# Minibinder substitutions against YfmS

YfmS is a putative sensory transducer protein from Bacillota, and the sequence used here may cover just one domain.

Target: MSKSAYQQRKLKNVVEVLDDSLHQISATMEELAASAGSVSENQSQLNGEISNVNSVTGQINEVMDLIKEIADETRLLGLNAAIEAARAGEAGLGFGVVAQEIRKLSTDSKATVGKIKEFTNVIRSSVNRTVAMGNETASTVEQQAAAIQEVTASLEELTSMTEQLSLLAKDM

Starting binder: MSVRRQAESIVSQLETMKEALEKLKKLAEKSGASDDFDDPLEEFEDQLNSPDLAKAVAKLIAS

The site lay along two helical stretches of the target, roughly Gln7 to Val39 and Glu136 to Leu168, facing a 63-residue, three-helix binder. However plausible they seem, all structures and binding effects here were computed, not measured.

Each design was built on and compared with the reference, the best design up to that point, and its substitutions were kept only if it became the new reference. Below, substituted residues belong to the binder and their contact partners to the target.

## L14V, L27F, A56M

Leu14 grazed Leu158, Leu27 packed against Thr140, Gln143 and Gln144, and Ala56 rested on Val14 and Val17. The design was predicted to bind worse, and no reliable pose emerged. Larger side chains at 27 and 56 may have crowded the target helices.

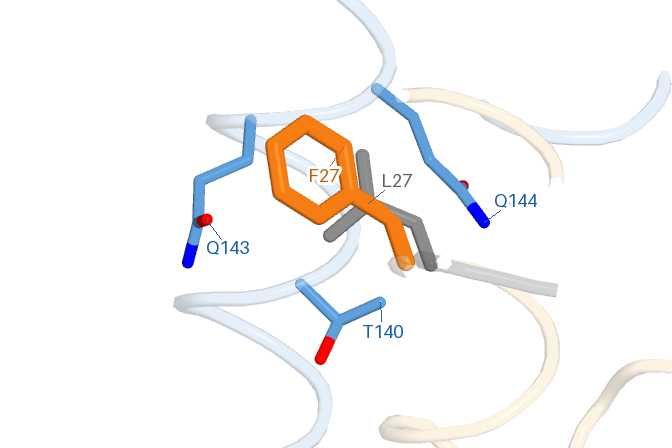
L27F overlaid on the reference pose by Thr140, Gln143 and Gln144, with the old side chain gray, the new one orange and target residues blue. Here and below, any dashes link polar atoms that lie close in one sampled model; a bond that most other predictions lack is treated as absent in the text.

## I10M, K30Y, L53P

Ile10 sat among Leu18, Leu158, Met161 and Leu165, Lys30 brushed Glu136, Thr140 and Gln143, and Leu53 lay on Ser21. Predicted affinity was lower, with the placement uncertain. Proline lacks a backbone amide hydrogen and may have distorted the binder's third helix.

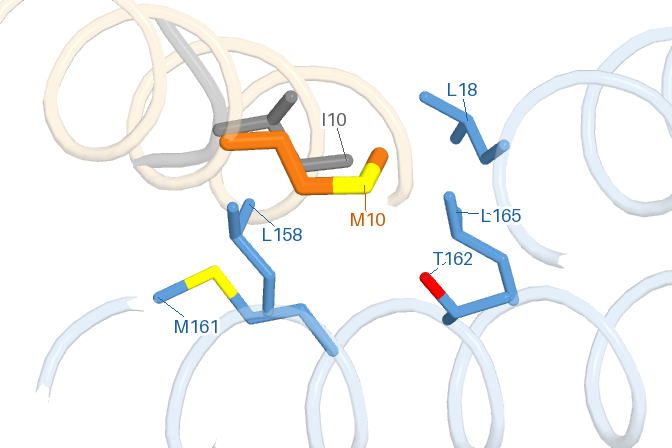
I10M on the reference pose, with Leu18, Leu158, Met161 and Leu165.

## M1V, E43D, Q47R

Met1 skimmed Leu168, and Glu43 lay near the like-charged Glu31. Gln47 packed on Gln24 and Ile25 and hydrogen-bonded to Thr28. This combination was predicted to bind worse and lacked a dependable pose. Aspartate retained the negative charge, while arginine may have been too long to reproduce glutamine's hydrogen bond.

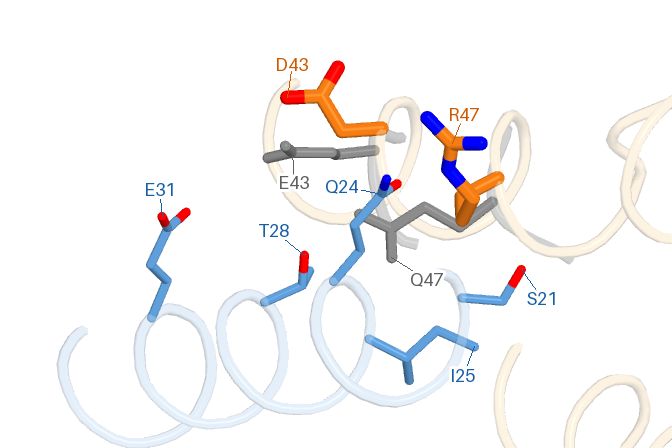
Q47R and E43D on the reference pose, with Gln24, Ile25, Thr28 and Glu31.

## M17A, D36E, F44K

Met17 lay against Val151, Ser154, Leu155 and Leu158, Asp36 made a backbone hydrogen bond with Ser35, and Phe44 covered Ile25, Met29 and Val151. Predicted affinity fell, and the binder's position was unresolved. Alanine probably left a gap, and lysine would have brought charge onto a nonpolar patch.

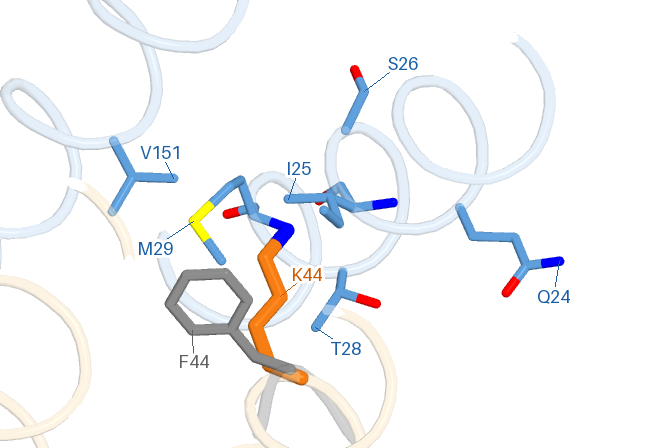
F44K on the reference pose, with Ile25, Met29 and Val151.

## S9R, L27H, L60K

Ser9 touched Met161, Leu27 met Thr140, Gln143 and Gln144, and Leu60 packed on Val14 and Leu165. The design was predicted to bind worse, without a trustworthy pose. Both new positive charges replaced residues facing hydrophobic partners, a likely mismatch.

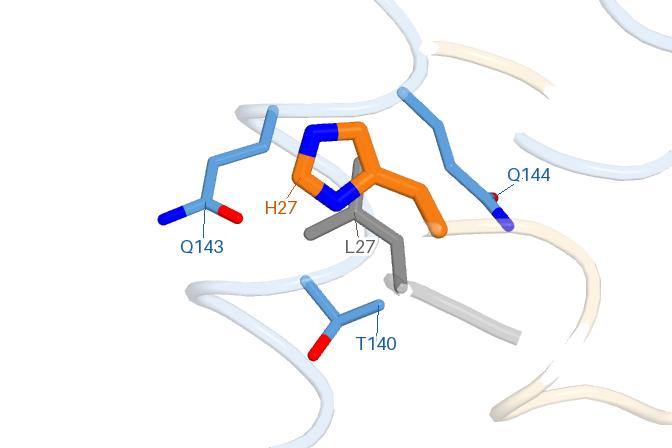
L27H with Thr140, Gln143 and Gln144.

## P40Y, E43S, L60I

Pro40 rested on Glu31 and Leu32, Glu43 was close to Glu31, and Leu60 contacted Val14 and Leu165. Predicted affinity was lower, and no clear binding mode appeared. Serine removed a like charge, but tyrosine's bulk or isoleucine's branching may have outweighed any benefit.

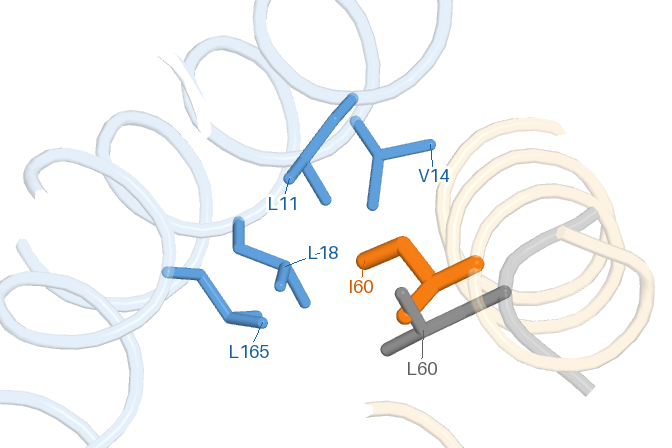
L60I on the reference pose, with Val14 and Leu165.

## K30Q, Q47R, L53F

Lys30 lightly touched Glu136, Thr140 and Gln143, Gln47 hydrogen-bonded to Thr28, and Leu53 leaned on Ser21. These substitutions were predicted to bind worse and left the complex poorly defined. Arginine at 47 again accompanied a loss, possibly by disturbing the Thr28 bond, although it was never tested alone.

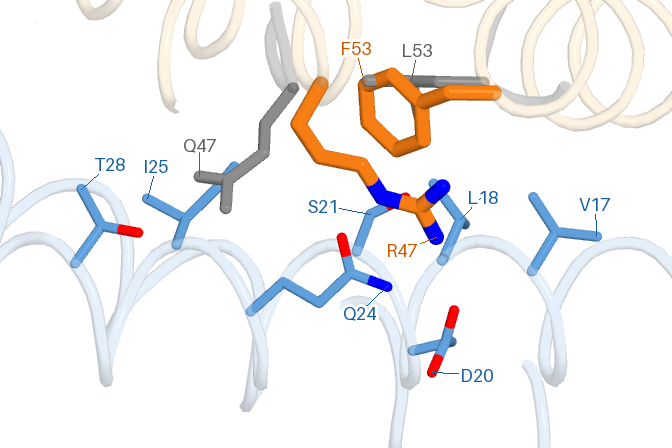
Q47R and L53F on the reference pose, with Ser21, Gln24, Ile25 and Thr28.

## Q13N, L24I, D36S

Gln13 hydrogen-bonded to Ser154 and lay along Glu157, Leu158 and Met161. Leu24 packed on Gln144 and Ala147, and Asp36 had its backbone bond with Ser35. Predicted affinity dropped, with no convincing pose. Asparagine, one carbon shorter than glutamine, may have fallen short of Ser154.

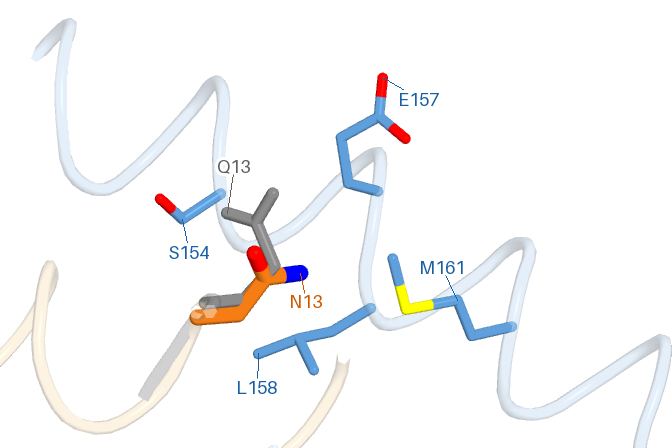
Q13N on the reference pose, with Ser154, Glu157, Leu158 and Met161.

## M17F, F37Y, Q47M

Met17 contacted Val151, Ser154, Leu155 and Leu158, Phe37 met Leu32, Ser35 and Gln144, and Gln47 bonded to Thr28. The design was predicted to bind worse and could not be placed reliably. A rigid ring may have fitted poorly at 17, and methionine at 47 lacked glutamine's hydrogen-bonding amide.

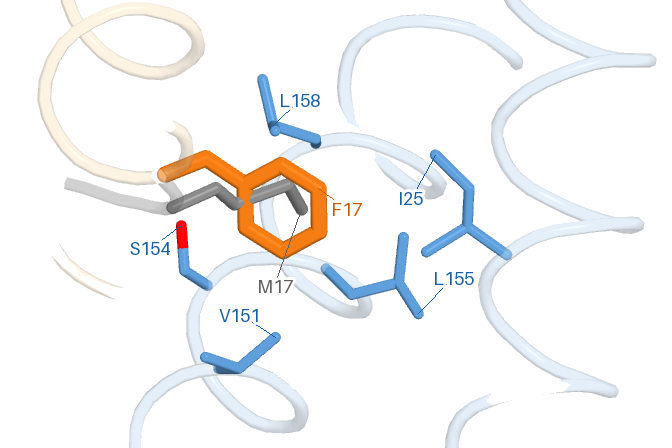
M17F with Val151, Ser154, Leu155 and Leu158.

## L27I, L41R, L48F

Leu27 lay on Thr140, Gln143 and Gln144, while Leu41 grazed Leu32 and Leu48 grazed Ile25. Predicted affinity was lower, and the pose was doubtful. The contacts offered little explanation, though the latter two leucines may have supported the binder's own core.

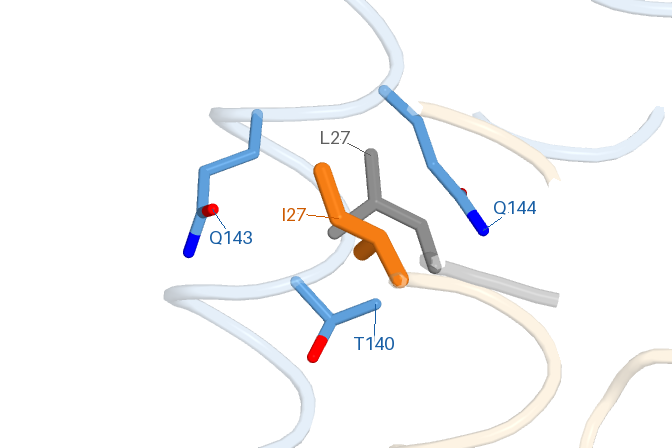
L27I on the reference pose, with Thr140, Gln143 and Gln144.

## M17A, A20G, L27F

Met17 packed around Val151 and Leu155, Ala20 brushed Ala147, Glu150 and Val151, and Leu27 faced Thr140, Gln143 and Gln144. The result was predicted to bind worse, with no settled orientation. Alanine would have removed hydrophobic packing, and glycine may have loosened the binder's first helix.

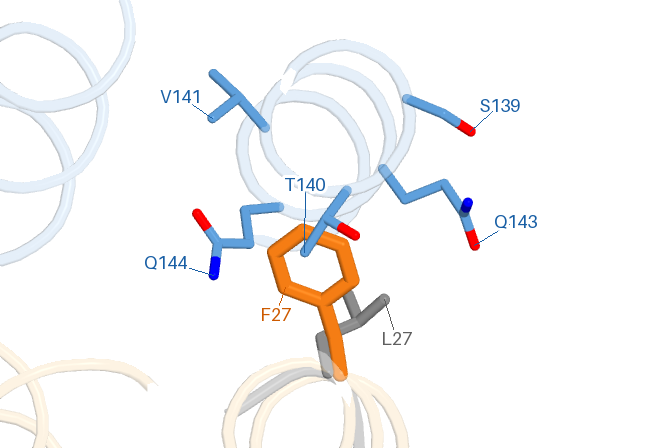
L27F on the reference pose, with Thr140, Gln143 and Gln144.

## I10A, K23I, L27M

Ile10 nestled among Leu18, Leu158, Met161 and Leu165, Lys23 formed a salt bridge with Glu150, and Leu27 touched Thr140, Gln143 and Gln144. Predicted affinity declined, and no credible complex emerged. Losing isoleucine's packing at 10 or the salt bridge at 23 could have been responsible.

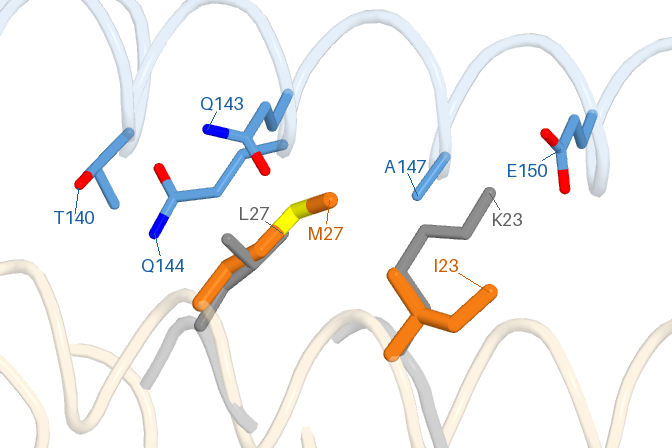
L27M and K23I on the reference pose, with Thr140, Gln143, Gln144 and Glu150.

## D36N, F44L, D52T

Asp36 had a backbone bond with Ser35, Phe44 spanned Ile25, Met29 and Val151, and Asp52 skimmed Val17. The design was predicted to bind worse, its placement unclear. Leucine, though hydrophobic, may have been too small to bridge both target helices.

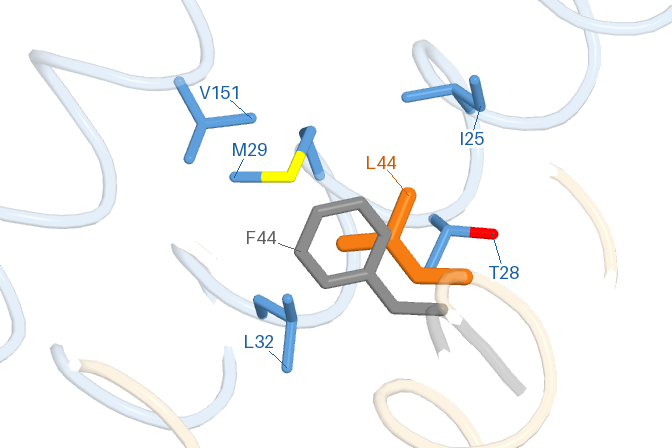
F44L with Ile25, Met29 and Val151.

## L24M, L27N, P51V

Leu24 packed on Gln144 and Ala147, Leu27 on Thr140, Gln143 and Gln144, and Pro51 had no steady partner. Predicted affinity was far higher, and this design replaced the starting binder as the reference.

Met24 kept leucine's partners, reached Ile148 and made a backbone hydrogen bond with Gln144. Asn27 lay against Gln143 and Gln144, and Val51 brushed Leu18 and Ser21. Elsewhere, the binder's Ala33 and Asp36 gained the target's Val39, and its Phe37 exchanged Leu32 for Ala36. The binder's Gln6 and Pro40 lost packing on Gln164 and Glu31, respectively.

Flexible methionine probably reached deeper, a small amide may have suited the polar glutamines, and removing proline may have relaxed the third helix. No substitution could be credited individually.

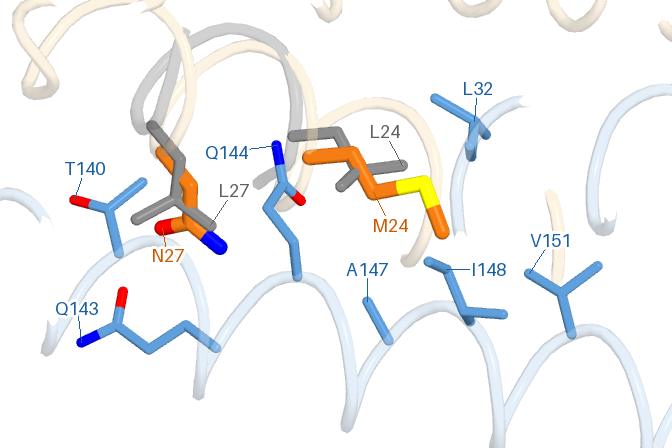
L24M and L27N with Gln143, Gln144, Ala147 and Ile148.

## S9Y, L14F, F44Q

Ser9 touched Met161, Leu14 grazed Leu158, and Phe44 covered Ile25, Met29 and Val151. The design was predicted to bind far worse than the reference and had no reliable pose. Like lysine and leucine before it, glutamine probably could not replace the broad nonpolar ring at 44, though the new aromatics may also have caused crowding.

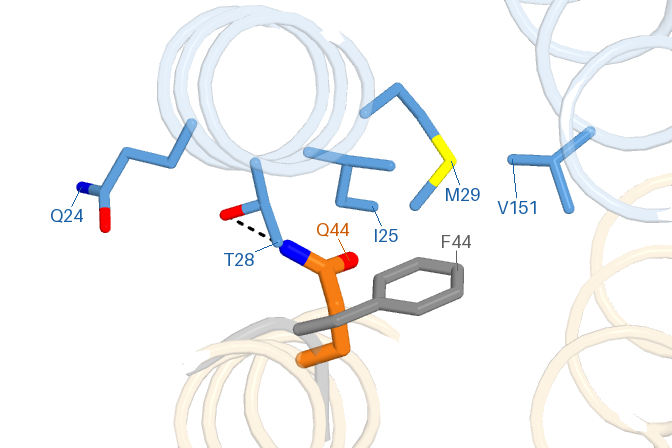
F44Q with Ile25, Met29 and Val151.

## Q6E, N27Q, L48M

Gln6 hydrogen-bonded to Gln164 and packed on Leu165, Asn27 lay against Gln143 and Gln144, and Leu48 brushed Ile25. Predicted affinity was far lower.

Glu6 packed on Gln164, Leu165 and Leu168 without the hydrogen bond, Gln27 only skimmed Thr140, Gln143 and Gln144, and Met48 had no steady partner. The binder's Leu14 and Ala54 gained the target's Leu18. A charge beside leucines and looser contact at 27 may both have contributed.

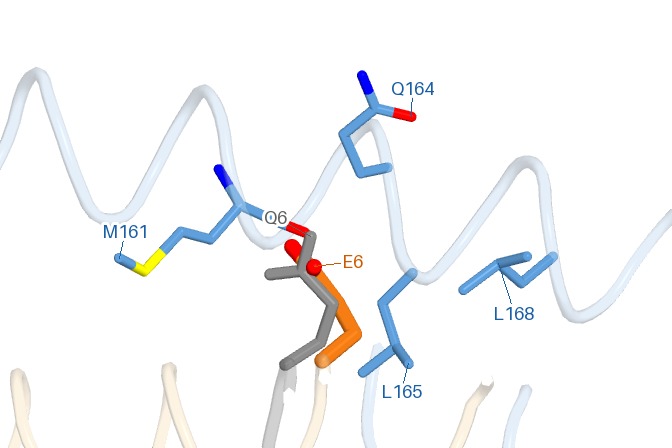
Q6E with Gln164, Leu165 and Leu168.

## V3I, Q6I, E43K

Val3 packed on Leu11 and Leu168, Gln6 bonded to Gln164 and touched Leu165, and Glu43 grazed Thr28. The design was predicted to bind better and became the reference.

Ile3 retained only Leu11, Ile6 packed on Met161 and Leu165, and Lys43 formed a salt bridge with Glu31. The Gln164 hydrogen bond was evidently dispensable here. Nonpolar packing at 6 and complementary charge at 43 were plausible sources of the gain, although neither was isolated.

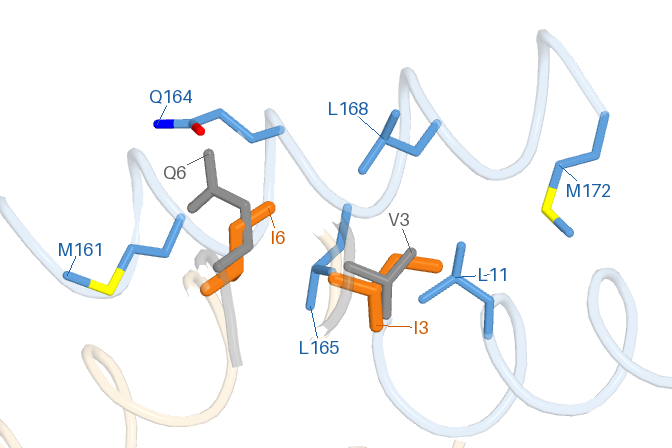
Q6I and V3I with Leu11, Met161, Leu165 and Leu168.

## The final design and the target's preferences

The best design carried V3I, Q6I, L24M, L27N, E43K and P51V. It was predicted to bind far better than the starting binder, with a confidently modelled interface.

Final binder: MSIRRIAESIVSQLETMKEALEKMKKNAEKSGASDDFDDPLEKFEDQLNSVDLAKAVAKLIAS

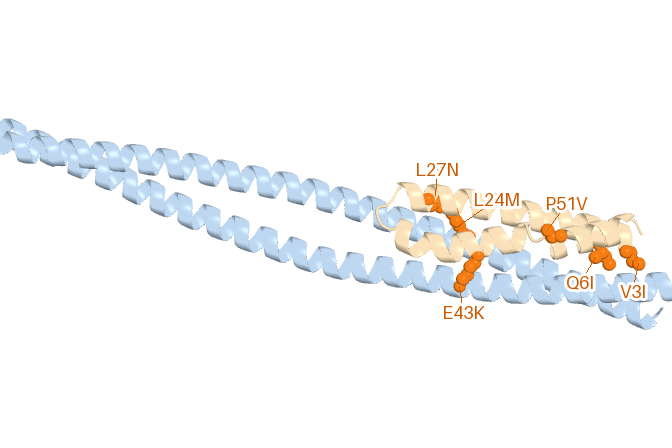
The final complex, with the target pale blue, the binder pale orange and side chains that differ from the start as orange spheres.

Because substitutions came in groups, the preferences at single positions remained inferences. The predictions favored a hydrophobic strip on the binder. Ile6, Ile10 and Leu60 covered the target's surface around Leu158, Met161 and Leu165. Flexible Met17 and Met24 reached toward Leu155 and Ile148, and aromatic Phe44 bridged Ile25, Met29 and Val151.

Around that strip, they favored amides of matching length: the binder's Gln13, Asn27 and Gln47 hydrogen-bonded to Ser154, Gln144 and Thr28, respectively, in the final model. Positive charges at binder positions 23 and 43 complemented the target's Glu150 and Glu31.

The predictions argued against shrinking binder residues 10, 17 or 44, placing charges against nonpolar patches at 6, 44 or 60, using side chains larger than asparagine at 27, and introducing proline or glycine within the helices.